Q: The target is a YopX family protein from Robinsoniella.

Target sequence: MKVGANMRQIIFRGKQIGTGKWIQGYLFRIWDRAYILWGTCNDIPCRIEVEPETVCQGTGLKDKNDKEIYEGDIFVMNDPRLKHTVEWHDTGFMGKQHGTYGSYVGLSHWRDKIVVIGNVHDN

Starting binder: GPSPQVEVFGPPPQDVLRQIADVISEEYSPRQVVQFVREDPETYQELLREMSPELAREFRRRVREAARALQ

Co-folded model of the target and the binder:
Amino acid sequence: MKVGANMRQIIFRGKQIGTGKWIQGYLFRIWDRAYILWGTCNDIPCRIEVEPETVCQGTGLKDKNDKEIYEGDIFVMNDPRLKHTVEWHDTGFMGKQHGTYGSYVGLSHWRDKIVVIGNVHDN
Amino acid sequence: GPSPQVEVFGPPPQDVLRQIADVISEEYSPRQVVQFVREDPETYQELLREMSPELAREFRRRVREAARALQ
Repeated sequence: MKVGANMRQIIFRGKQIGTGKWIQGYLFRIWDRAYILWGTCNDIPCRIEVEPETVCQGTGLKDKNDKEIYEGDIFVMNDPRLKHTVEWHDTGFMGKQHGTYGSYVGLSHWRDKIVVIGNVHDN
Repeated sequence: GPSPQVEVFGPPPQDVLRQIADVISEEYSPRQVVQFVREDPETYQELLREMSPELAREFRRRVREAARALQ
């Protein structure tokens, strides 16, 4: 199997164990543990162990404020009362409308309207 | 999904792959290193396939050293 021609990095984030801070980078899982890595740092560890349950895949898309949109993000568009949660549906990440029976919106189509307001793993 | 999970549509950067090798070597005992290779050979082989030849040789060497340490 061949890797595709386009070099698109898939970024993840997770909550650092102990602090709960979101850390983003490359994901490595081994057994029941997860690490976020971002390559070489001068004399400083460039890896952080994160809570595995909080690991969120980046969608590769940004909202209207230029924030990366992650799996589990909660967002609004024109009506701030109508929230959506980012989840995988069919062949890609979509926004599932709260309070509806299986209604989804495409992220790339609506990105200029999307404002991320939180994530399901936020308190 | 349950995937292992440096997922890319192209290979991860070599310095990230080196960090993965370093996590395995530094955070785990020789017994655990050998256990990882035995229990998840698909992930081990995938890492080797993504690594440069030089990094792959080094990572294999670290695994062999862990195995020898167990005797």

A: All structures and binding effects here are predictions, as none of these binders has been made or assayed.

Q: What does F9V do to the starting binder?

A: Predicted affinity is about the same. In this binder loop, either phenylalanine or the smaller valine rests against target I10, although the pose shifts. The ring seems to add little in this arrangement. The starting design remains the reference, the best so far and the basis for each new variant.

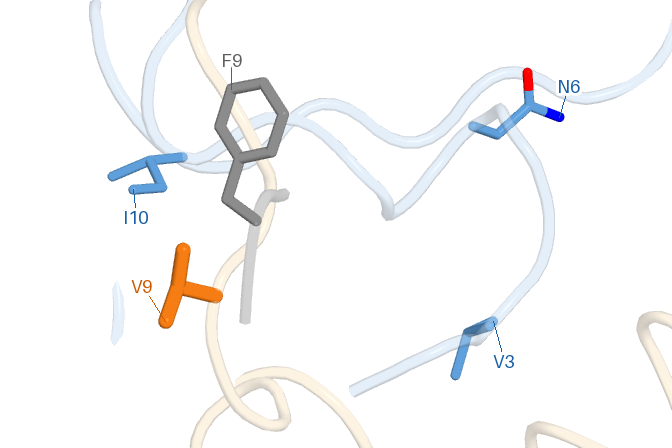
F9V near target V3, N6 and I10, with the old side chain gray, the new one orange and target residues blue. Dashes in these pictures mark polar contacts in a single prediction; the text counts only contacts that most of the models share.

Q: What about E7Q, in the same loop?

A: It is expected to make little difference. The glutamate only grazes target I10, and the neutral glutamine makes fuller contact without a clear benefit. The swap is not kept.

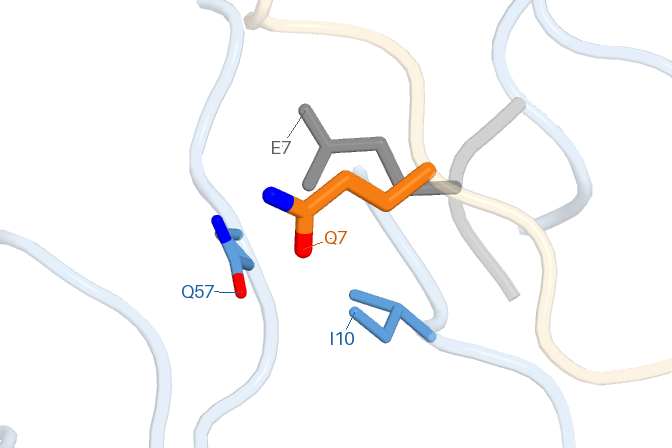
E7Q with target I10 and Q57.

Q: And E27R, in the binder's first helix?

A: That is expected to hurt. Binder E27 forms a salt bridge with target R47, so reversing its charge plausibly turns attraction into repulsion. The variant cannot be placed reliably, which leaves its new contacts unknown.

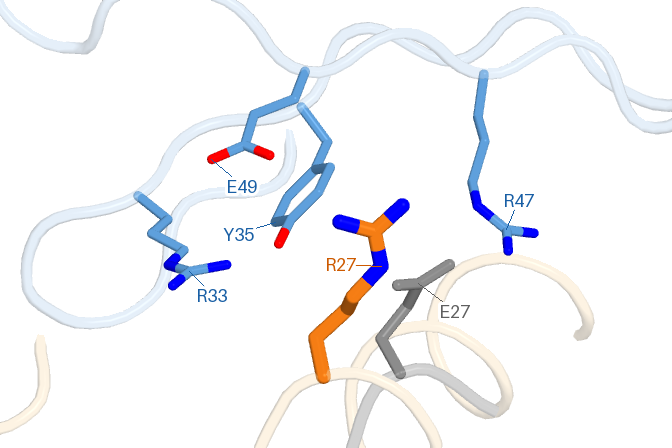
E27R with target R33, Y35, R47 and E49.

Q: How does Q19A, in that helix, fare?

A: Predicted affinity is higher, and this variant becomes the reference. The glutamine lies against target L37, G39 and C46 and hydrogen-bonds to the backbone of G39 and C46. Alanine gives those up and meets target F28 in a shifted pose.

Binder V23 and I24 now reach target I30, and binder Q5 reaches target W31. Meanwhile binder I20, I24 and Q35 lose target L37, F28 and W31, respectively. A small side chain may let the binder settle in a way that outweighs the lost hydrogen bonds.

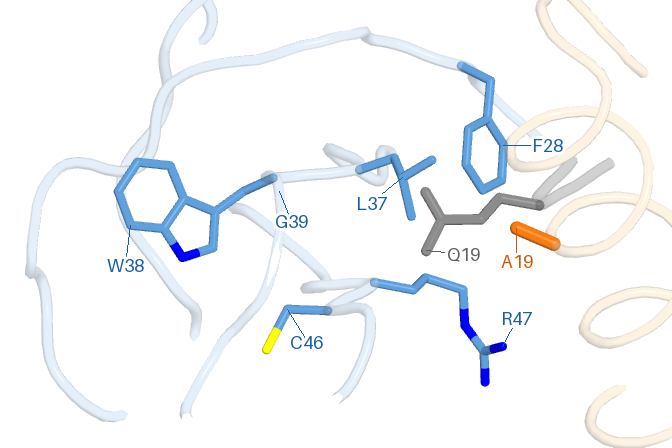
Q19A with target F28, L37, W38, G39, C46 and R47.

Q: With Q19A in place, what does F9L do?

A: It is expected to reduce affinity sharply. In this reference, binder F9 sits against target F12 and L27 and makes a backbone hydrogen bond to target Y26. Leucine is also hydrophobic, but may not replace a flat aromatic ring there. That is tentative, since the variant's pose is uncertain. The earlier tolerance of valine comes from a pose where this position meets target I10 instead.

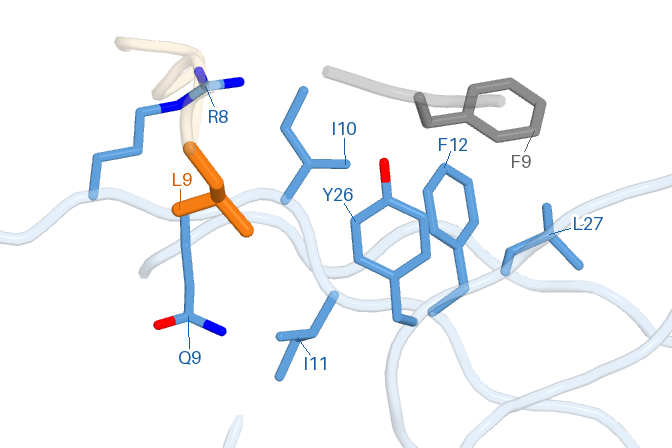
F9L, laid onto the earlier design's pose, with target R8, Q9, I10, I11, F12, Y26 and L27.

Q: What happens with E27I?

A: Predicted affinity is essentially unchanged, so the reference stands. Binder E27 has a salt bridge to target R47 and a hydrogen bond to target Y35, but also lies near the like charge of target E49. Isoleucine only skims target R33, Y35 and R47. Elsewhere, binder V8 gains target Y26 and binder Y28 loses target R33. Relief from repulsion may offset the lost bonds, and unlike arginine, isoleucine brings no positive charge to this patch.

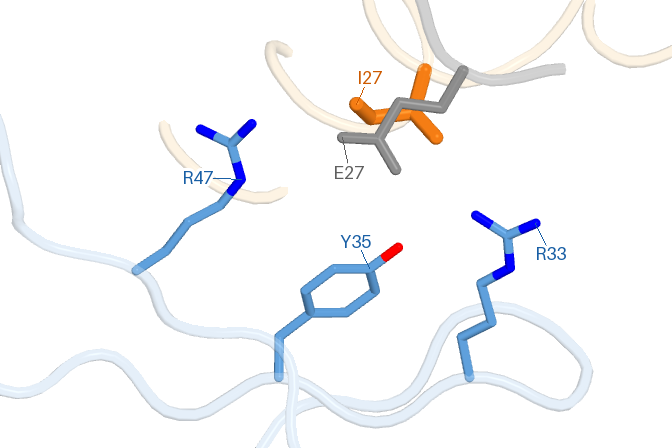
E27I with target R33, Y35 and R47.

Q: Back in the loop, what about V8L?

A: Predicted affinity is lower. Valine lightly touches target Y26, L27 and F28, whereas leucine presses against that F28. Binder Q35 regains target W31, but binder F36 loses it and binder I24 loses target I30. The extra bulk may improve a local contact at the expense of the helices' fit.

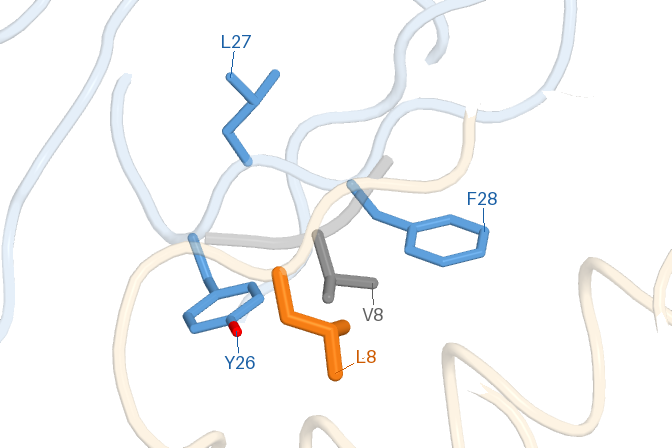
V8L with target Y26, L27 and F28.

Q: And E7Y, next door?

A: This swap is expected to hurt. Since Q19A, binder E7 lies along target R29, with both a salt bridge and a hydrogen bond between their backbones. Tyrosine keeps none of this and merely brushes target I10 in a different pose. Losing the charge pair is a likely cause, and that pair is absent from the starting pose, where E7Q is tolerated.

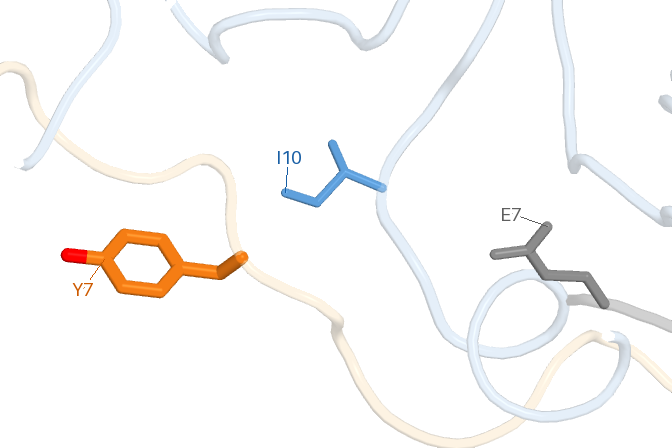
E7Y with target I10, the old binder laid onto the new pose.

Q: What does D15E do in the first helix?

A: No real change in affinity is expected, and aspartate stays. It contacts target L37, while the longer glutamate makes only glancing contact with target L37 and P45. Binder P11 picks up target M7. The acid's exact reach seems unimportant here.

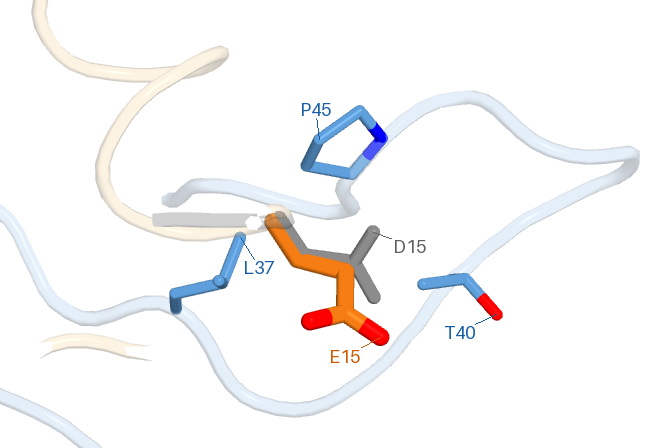
D15E with target L37, T40 and P45, the old binder laid onto the new pose.

Q: How about V16I, one residue along?

A: Predicted affinity is much lower. Both side chains sit against target Y26 and L37, so the contacts alone do not explain the drop. One possibility is that the site has no room for an extra carbon.

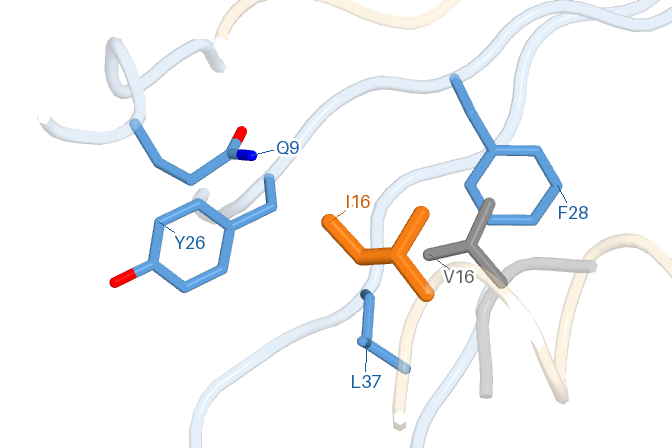
V16I with target Q9, Y26, F28 and L37.

Q: What is the effect of E7K?

A: It is expected to hurt badly. The salt bridge and backbone hydrogen bond to target R29 disappear, and lysine scarcely reaches target L27 and R29. As the pose shifts, binder A19 trades target F28 for P45, binder Q5 loses target W31, and binder V23 loses target I30. Binder I20 and I24 regain target L37 and F28, apparently too little to compensate. A positive charge facing target R29 probably explains why lysine fares even worse than tyrosine.

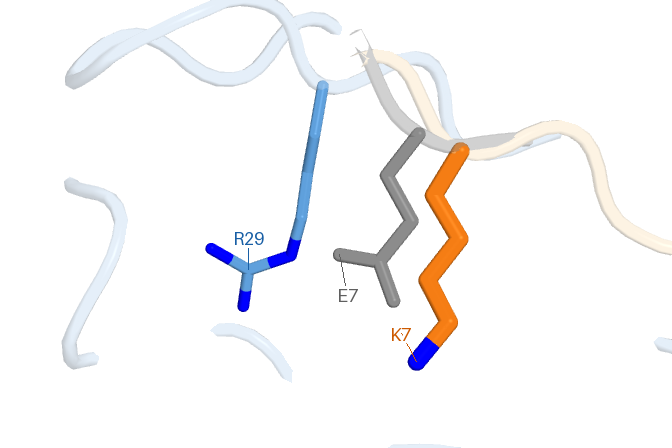
E7K with target R29.

Q: And V16A?

A: This swap is expected to enhance affinity, and it joins Q19A in the reference. Alanine keeps valine's contact with target Y26 but lets go of target L37. Around it, binder P12 meets target Y26, binder D15 hydrogen-bonds to target T40, and binder R18 meets target P45. Together with V16I, this suggests a tight spot where less bulk lets neighboring residues approach the target.

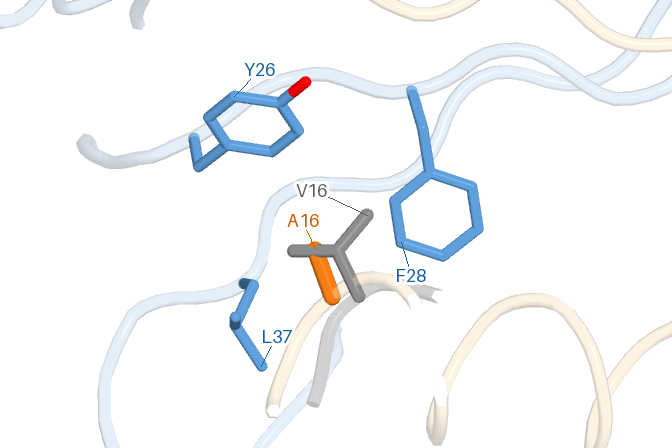
V16A with target Y26, F28 and L37.

Q: Farther along that helix, what does V23L do?

A: It is expected to reduce affinity. Valine nestles among target F28, I30, Y35 and R47, and leucine retains all but I30. The pose shifts, bringing binder F9 to target Q9 and I10, and binder I20 to target L37. However, binder Q5 loses its contact and backbone hydrogen bond with target W31, and binder E7 loses its backbone bond with target R29. The longer side chain may displace the binder enough to disrupt the loop's backbone pairing.

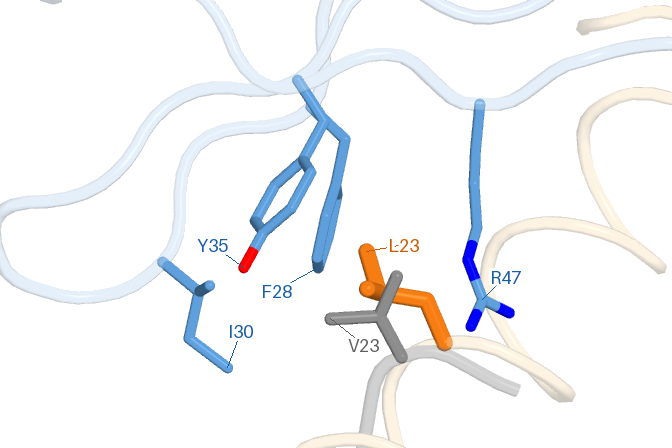
V23L with target F28, I30, Y35 and R47.

Q: What about Q5R, near the start of the loop?

A: Predicted affinity holds about level, so glutamine stays. Arginine preserves the backbone hydrogen bond with target W31 but no longer lies against that residue, while binder P4 now does. The main chain may matter more than the side chain at this position.

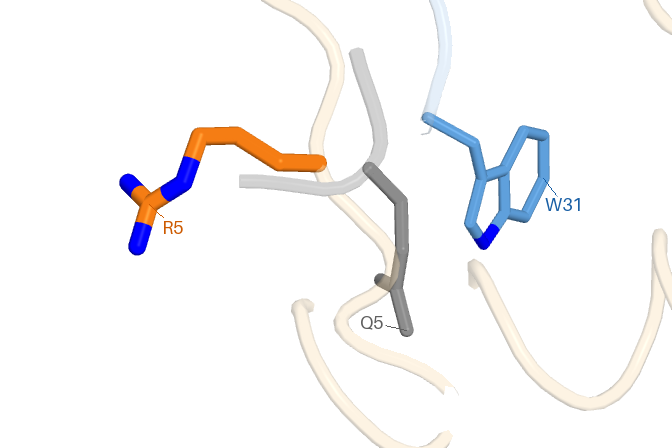
Q5R with target W31.

Q: How does P12L, later in the loop, compare?

A: It is expected to help, and it is carried into the reference. Leucine contacts target Y26, as proline does. Binder V6, F9 and A16 gain target F28, I10 and L37, respectively. Binder F9 and G10 lose their backbone hydrogen bonds to target Y26, and F9 also leaves target R29. Removing proline's constraint may let the loop find a better hydrophobic fit, though the leucine side chain could also contribute.

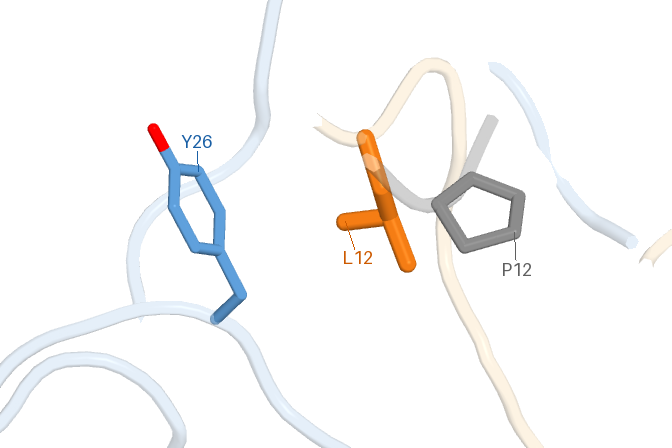
P12L with target Y26.

Q: And L12M at that same position?

A: Predicted affinity is far lower. Methionine still touches target Y26, while binder V8 gains target F28 and binder F9 loses target I10. These modest changes do not readily explain so large an effect. Perhaps branched leucine positions the loop better than flexible methionine does.

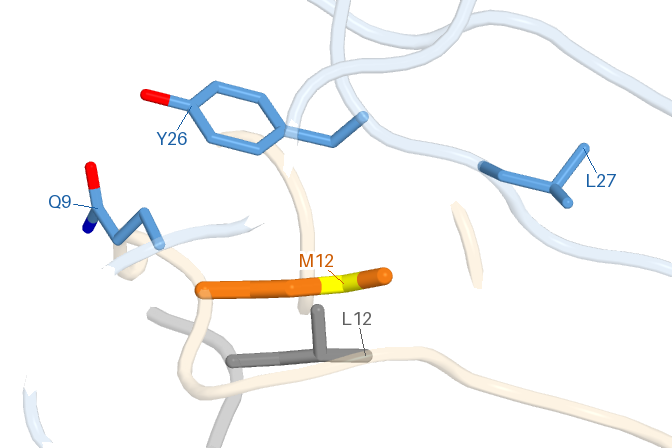
L12M with target Q9, Y26 and L27.

Q: Which design comes out best overall?

A: The one combining P12L, V16A and Q19A, whose predicted affinity is far higher than the starting binder's and whose interface is modelled with confidence.

Final binder: GPSPQVEVFGPLPQDALRAIADVISEEYSPRQVVQFVREDPETYQELLREMSPELAREFRRRVREAARALQ

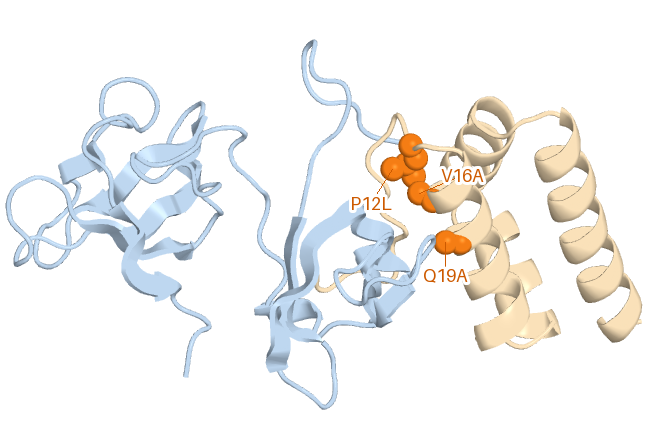
The final complex, with the target pale blue, the binder pale orange and the side chains from P12L, V16A and Q19A as orange spheres.

Q: What does this target want from a binder?

A: The predictions favor hydrophobic cover for the target's strands, with a binder loop paired alongside. In that loop, binder Q5 and E7 make backbone hydrogen bonds with target W31 and R29, and binder V8 and G10 do so with target K2. An acid is favored at binder position 7, where it bridges to target K2 and R29. So are phenylalanine at 9, against target K2, I10, F12 and L27, and leucine at 12, against target Y26.

On the binder's first helix, the predictions favor alanine at 16 and 19 and valine over leucine at 23. Binder I20, V23 and I24 cover target F28, while binder E26 and E27 pair with target R47, although isoleucine is tolerated at 27. Binder Y28, Q32, Q35 and F36 gather around target W31, and the third helix meets target M1, but no swap probes those binder residues.

The changes predicted to be worth avoiding are positive charge at binder position 7 or 27, tyrosine at 7, leucine at 9, methionine at 12, and extra bulk at 8, 16 or 23, where even one added carbon lowers predicted affinity.